# Tuning a minibinder against a DUF2513 protein

The target is a DUF2513 domain-containing protein from Ligilactobacillus. Its site is mostly helical and brings together residues from both ends and the middle of the sequence shown.

Target sequence: MKLNWDCFYNVLQTIEQHSTTTSNLPFSIFGDLQKEYGKDQVEYCLHQAYEADLLIGDDPFDAQGNFISTSDLSLKGHQFLADQDHNKE

Starting minibinder, 65 residues: SRQAATRANAEVMLKLLKKGDADPNTKGFKKFIAMFKRVLRDEAHKYSKKDRALLARVIALAAQQ

The two are predicted to dock like this:
Amino acid sequence: MKLNWDCFYNVLQTIEQHSTTTSNLPFSIFGDLQKEYGKDQVEYCLHQAYEADLLIGDDPFDAQGNFISTSDLSLKGHQFLADQDHNKE
Amino acid sequence: SRQAATRANAEVMLKLLKKGDADPNTKGFKKFIAMFKRVLRDEAHKYSKKDRALLARVIALAAQQ
């Protein structure tokens, strides 16, 4: 599967917007993105975000590939999003 | 910093392009490529030699798609 960059950026933004003090965000925070891009693309974006060290916690997926939870953004994840206005121009 | 954000974006994009896992036809991907080109054209003095090489490599691989 190829990564949709728009979905990828929106997944990270959604994590940032739901970031509080918890490291265990449920898949339901991606409901609108699941409708727009499909479950498989959203999960692929989460997998790639983890592999790129953009998430602070453990692997969002178990050994069978089932979603467990997602964590908050790492420092690198926040930096990745930091210049959204520049990137959208 | 803006430089750190640009570096983080370019590093992810490079990884995906090398694996053939990036969809280069999305609006967001194209916007980032255009931004990297503008940085090298107009703002190169603000970035390290290493970061400029990274951006140039991403642009080149994207063009091979």

The site offers aromatic side chains at target W5, F8 and F80, along with acidic ones at D6, E51 and D83. The binder meets it with helix 1, helix 2 and the loop between them. All structures and binding outcomes here are computed, and none has been tested by experiment.

Every mutation is in the binder, and each step is compared with the working design, the best one so far.

## Step 1: A8V

Is A8V expected to enhance or reduce affinity?

Result: Expected to enhance it. On helix 1, alanine touches target F80, while valine reaches both F80 and K76. The extra nonpolar packing probably outweighs the loss of binder E11's salt bridge to target K76. A8V enters the working design.

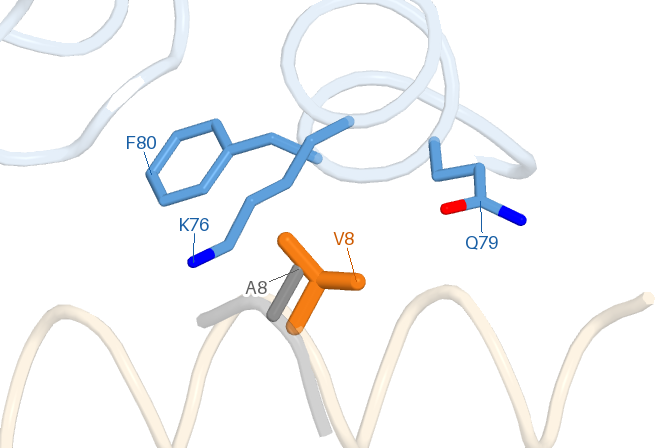
A8V, with the old side chain gray, the new one orange, and target K76, Q79 and F80 blue. These views use one predicted model apiece and draw its polar contacts as dashes; the description keeps to bonds found in a majority of the models.

## Step 2: N9I

Up, down, or flat: predicted binding after N9I?

Result: Down. Asparagine on helix 1 lies against target F80, and isoleucine adds target W5. More hydrophobic contact brings no benefit, which suggests that the polar amide matters here. N9 stays.

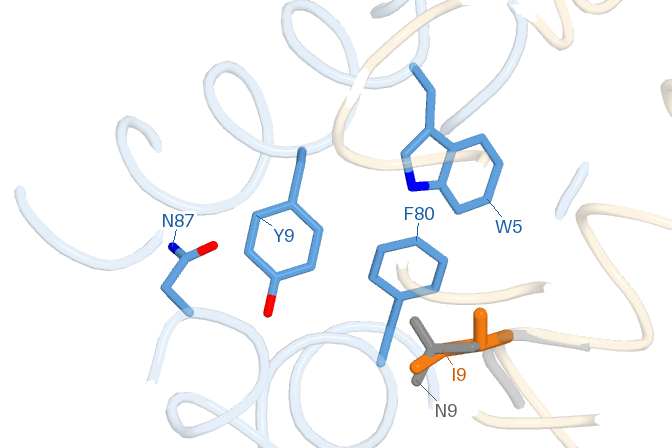
N9I beside target W5, Y9, F80 and N87.

## Step 3: L16Q

Is L16Q predicted to be deleterious to binding?

Result: Yes, strongly. Leucine on helix 1 nestles against target L3, W5 and Q48. Glutamine keeps the L3 contact and hydrogen-bonds to Q48, but leaves W5. The new bond seems a poor trade for covering the tryptophan ring, and L16 stays.

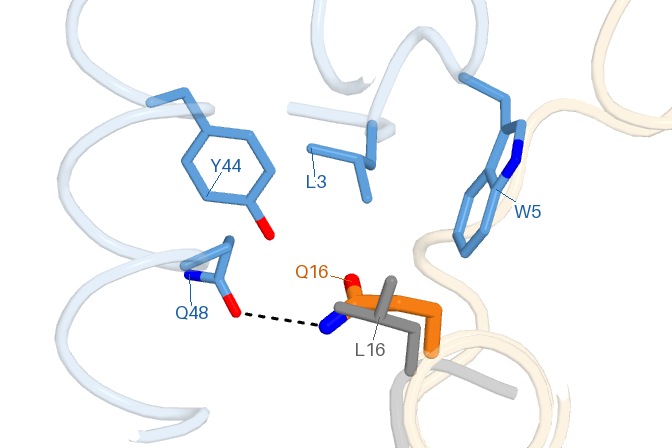
L16Q among target L3, W5, Y44 and Q48.

## Step 4: K15M

Is K15M expected to be affinity-enhancing or affinity-reducing?

Result: Expected to be enhancing. Lysine on helix 1 hydrogen-bonds to the backbone of target E51, whereas methionine rests on target A52. Binder D21 also gains packing against target Y44. A flexible, uncharged chain plausibly suits the alanine's methyl group better. K15M is carried forward.

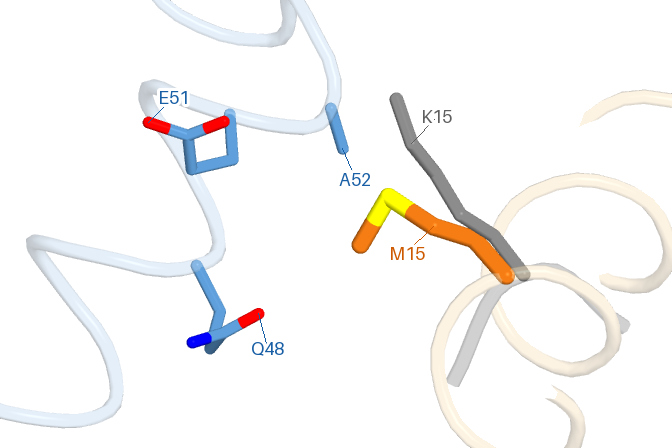
K15M near target Q48, E51 and A52.

## Step 5: A22K/K27L

Does predicted binding go up, go down or stay flat after A22K/K27L?

Result: Sharply down. Beforehand, loop residue A22 grazes target K2 and L3, and the backbone of K27 on helix 2 hydrogen-bonds to target D6. The mutant cannot be placed reliably on the target, so contacts offer no explanation and neither mutation can be singled out. Both are dropped.

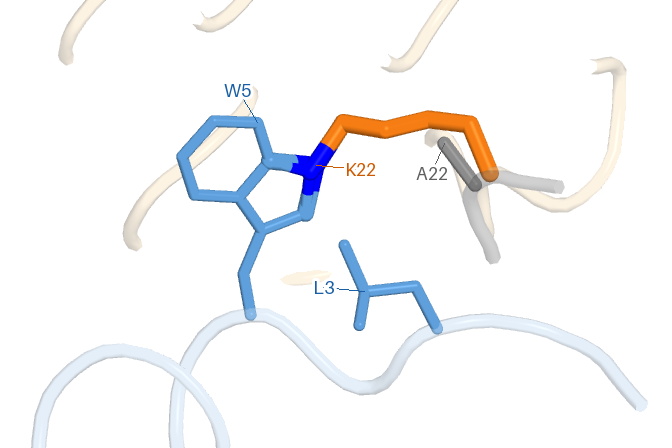
A22K with target L3 and W5.

## Step 6: A22S

Is A22S deleterious to modelled binding?

Result: Yes, severely. Like alanine, serine only brushes target K2 and L3. Neighbouring binder D21 loses its packing on target Y44, but other contacts appear, and these shifts hardly explain so large a fall. A22 stays.

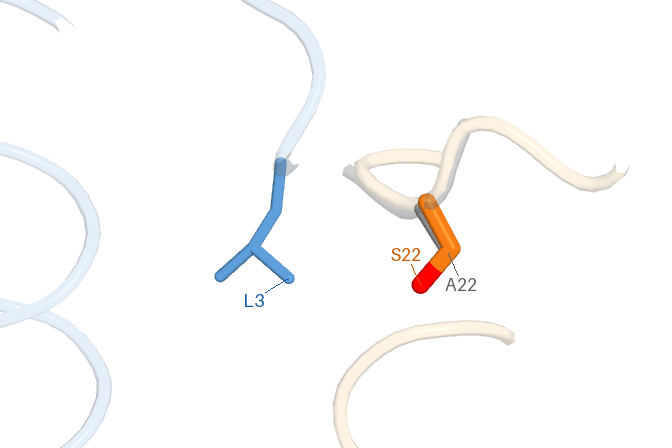
A22S next to target L3.

## Step 7: M13I

Should we expect M13I to raise or lower affinity?

Result: Expected to lower it greatly. Both side chains touch target W5 from helix 1, but binder V12 loses target A52 and binder F32 loses target Y9. Isoleucine branches close to the backbone and may disturb packing that flexible methionine allows. M13 stays.

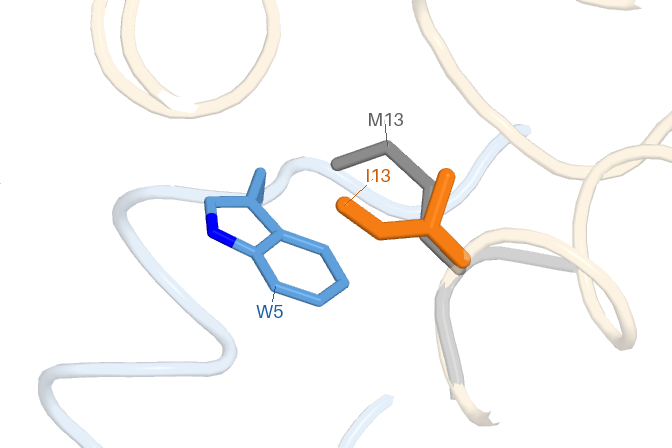
M13I against target W5.

## Step 8: A5E

Up, down, or flat: computed binding after A5E?

Result: Far down. Alanine on helix 1 touches target A82. Glutamate also reaches target Q79 and D83, bringing its negative charge close to that of D83. Repulsion is a likely cause, perhaps with crowding, and the mutation is discarded.

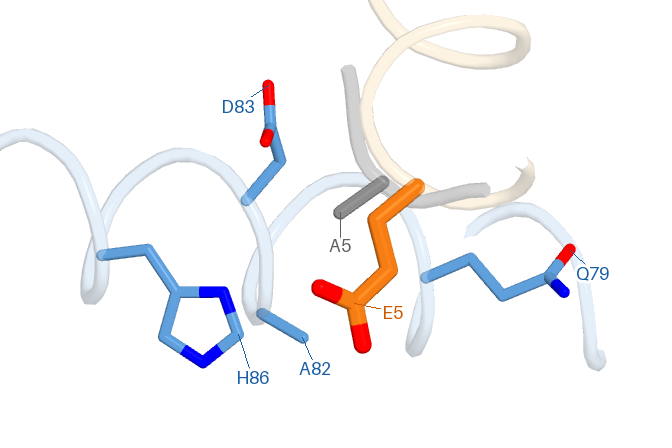
A5E near target Q79, A82, D83 and H86.

## Step 9: D21P/F29M

Is D21P/F29M predicted to harm binding?

Result: Yes, it is deleterious. In the loop, proline keeps the backbone hydrogen bond with target L3 and touches target K2, but gives up aspartate's hydrogen bond and packing with target Y44. Binder G20 also loses its bond to target K2. On helix 2, methionine meets target W5 more fully than phenylalanine does. The loop's losses may dominate, though the two effects cannot be separated. Neither mutation is kept.

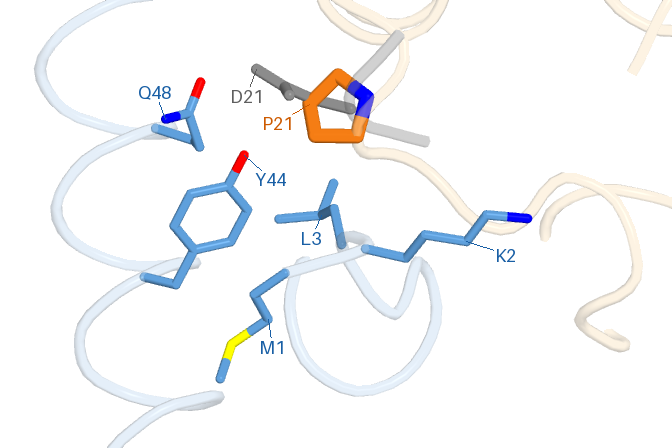
D21P with target M1, K2, L3, Y44 and Q48.

## Step 10: N9Q/G28A

Is N9Q/G28A expected to enhance or reduce affinity?

Result: Expected to reduce it greatly. Glutamine preserves asparagine's packing and hydrogen bond with target F80. On helix 2, alanine preserves glycine's backbone bond to target D6 and adds contact with target W5. These contacts do not account for the drop, although either larger residue might strain the fit. The pair is dropped.

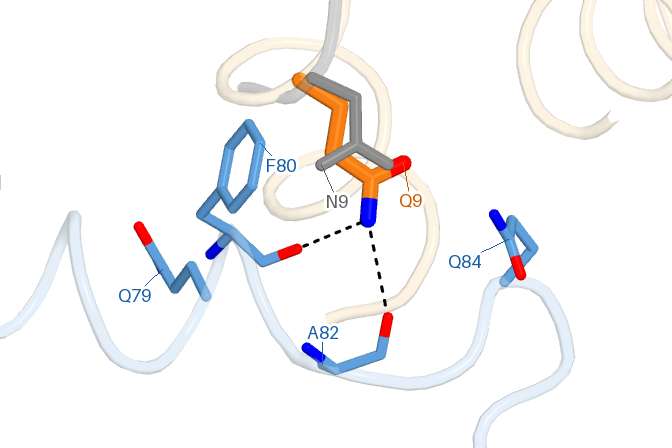
N9Q beside target Q79, F80, A82 and Q84.

## Step 11: L16E/E43Y

Up, down, or flat: predicted binding after L16E/E43Y?

Result: Down. Glutamate at position 16 loses target W5 and puts a charge beside nonpolar target L3. On helix 2, where E43 has no lasting contact, tyrosine lies against target H86 and hydrogen-bonds to its backbone. Step 3 suggests that removing leucine is the cost, but E43Y's own effect is unknown. Neither is kept.

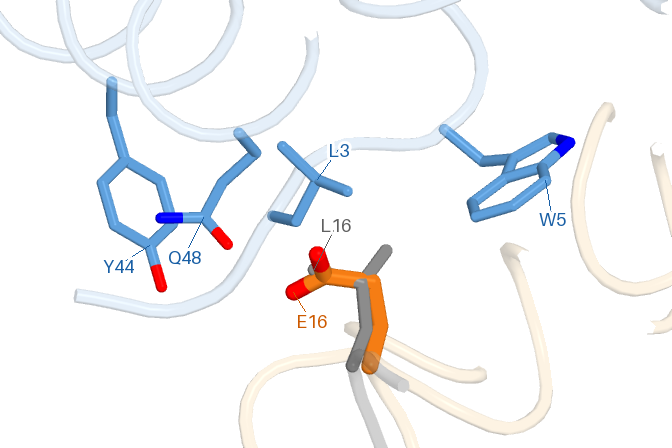
L16E among target L3, W5, Y44 and Q48.

## Step 12: Q65R

Is Q65R deleterious to computed binding?

Result: Yes, deleterious. The binder's last residue makes no persistent contact with the target as either glutamine or arginine, so the interface shows no clear reason. Q65 stays.

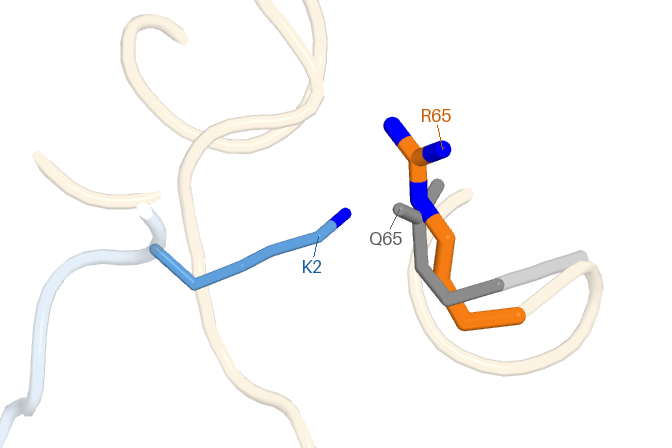
Q65R with target K2.

## Step 13: R2K

Is R2K expected to be affinity-enhancing or affinity-reducing?

Result: Expected to be neither. At the start of helix 1, both side chains only skim target D83. Exchanging one positive residue for another at this edge apparently matters little. The working design keeps R2.

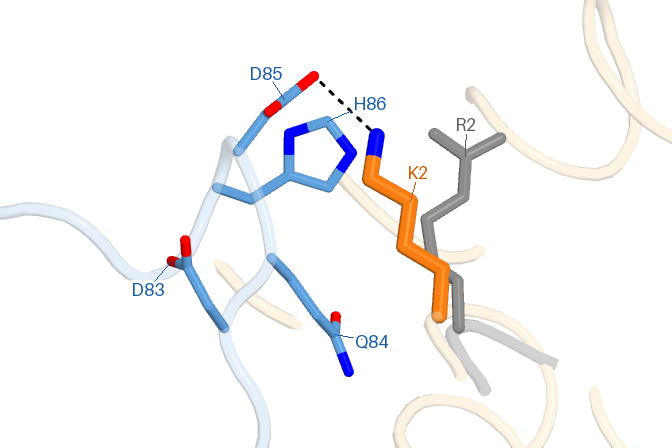
R2K near target D83, Q84, D85 and H86.

## Step 14: A5S/D21N

Does modelled binding go up, go down or stay flat after A5S/D21N?

Result: Up. Serine keeps alanine's contact with target A82 and adds hydrogen bonds to the backbone of target Q79 and A82. Asparagine retains aspartate's interactions with target L3 and Y44, without the charge. Elsewhere, binder K31 gains target K88, while binder K19 loses a hydrogen bond to target Q48.

The small hydroxyl's new bonds are a plausible explanation, but either mutation could be responsible. Both join A8V and K15M in the working design.

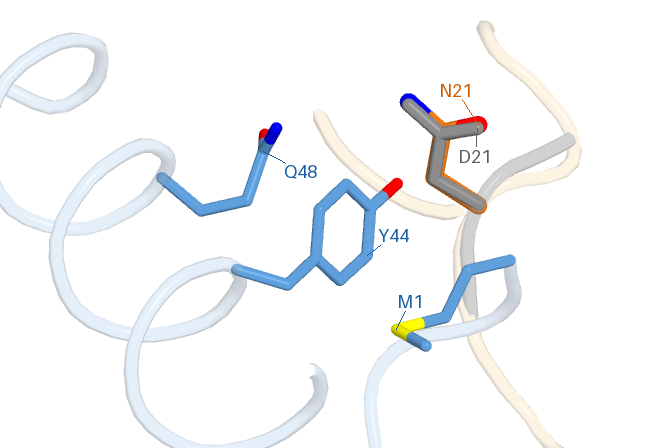
D21N beside target M1, Y44 and Q48.

## Step 15: L16Q/A22S

Is L16Q/A22S predicted to be deleterious to binding?

Result: Yes. This time glutamine keeps leucine's contacts with target L3, W5 and Q48 and hydrogen-bonds to Q48, while serine gains a hydrogen bond to target W5. With step 3, this suggests that position 16 needs nonpolar character as well as reach. Both mutations are discarded.

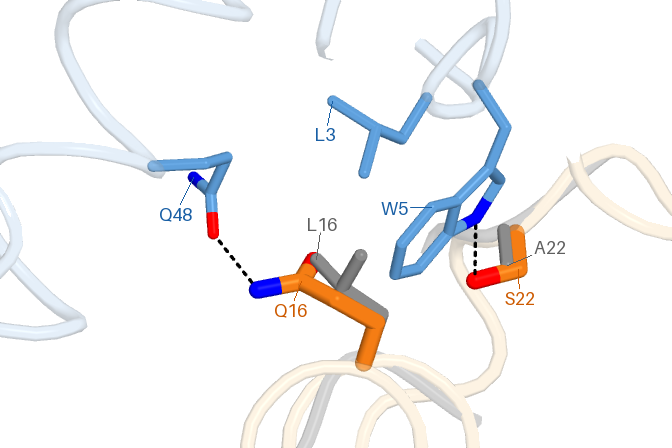
L16Q/A22S with target L3, W5 and Q48.

## Step 16: N9I/I33V

Should we expect N9I/I33V to raise or lower affinity?

Result: Expected to lower it. Isoleucine at position 9 settles against target W5 and F80 but cannot make asparagine's hydrogen bond to the F80 backbone. Position 33 on helix 2 has no stable target contact in either form. Given step 2, N9I is the likelier cause. Neither is kept.

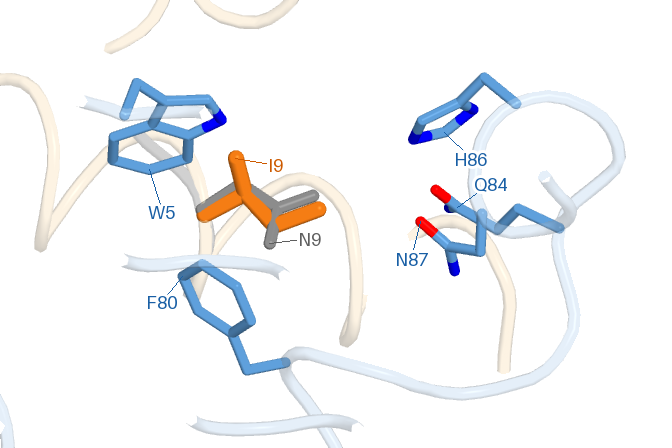
N9I near target W5, F80, Q84, H86 and N87.

## Step 17: N9I/A22S

Up, down, or flat: predicted binding after N9I/A22S?

Result: Far down. Isoleucine again trades the hydrogen bond for packing, here on target W5, F80 and Q84. Serine, like alanine, scarcely reaches target K2 and L3. Each mutation is unfavorable alone in earlier steps, so both may contribute. The working design is unchanged.

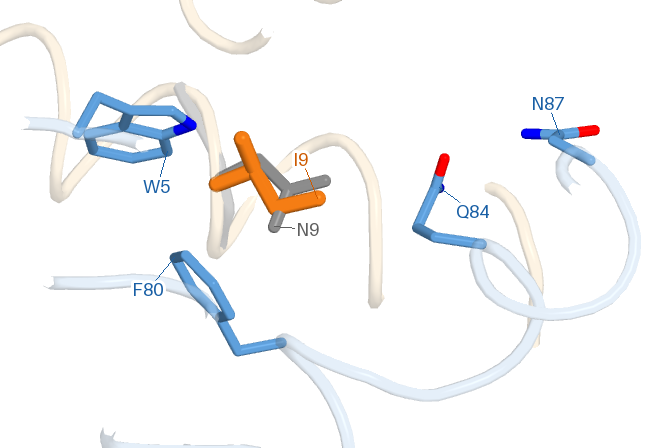
N9I beside target W5, F80, Q84 and N87.

## The final design and what the target wants

The best design is A5S/A8V/K15M/D21N, from step 14. Its interface is modelled with confidence, and its predicted binding is far better than that of the start.

Final sequence: SRQASTRVNAEVMLMLLKKGNADPNTKGFKKFIAMFKRVLRDEAHKYSKKDRALLARVIALAAQQ

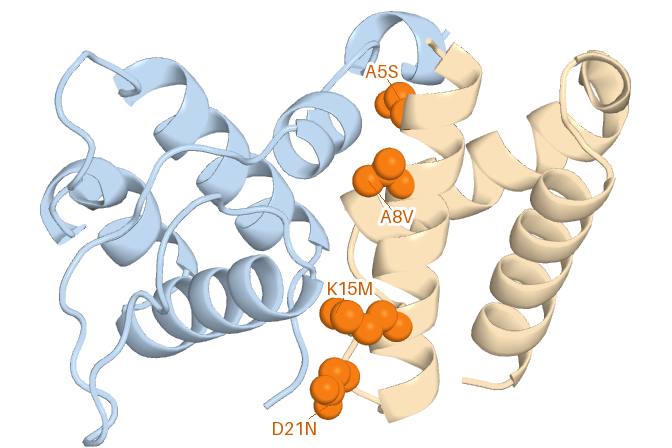
The final complex, with the target pale blue, the binder pale orange and the side chains that differ from the start as orange spheres.

The predictions favor a nonpolar face on helix 1. Binder V8 lies on target K76 and F80, binder V12 on target W5, F8, A52, L54 and F80, and binder M15 on target A52. Against target W5, they prefer flexible methionine at binder position 13 and leucine at 16, with binder F32 joining from helix 2.

They also favor compact polar side chains where hydrogen bonds are available: binder S5 and N9 for the target backbone at Q79, F80 and A82, and binder N21 for target Y44. S5 and N21 are supported only as a pair. The binder's own backbone holds target L3 through positions 21 and 23, and target D6 through 27 and 28.

The predictions disfavor a negative charge at binder position 5 beside target D83, isoleucine at 9 or 13, polar residues at 16, serine at 22 and arginine at 65. Added contacts alone are a poor guide, since several mutations gain them and still lower predicted binding.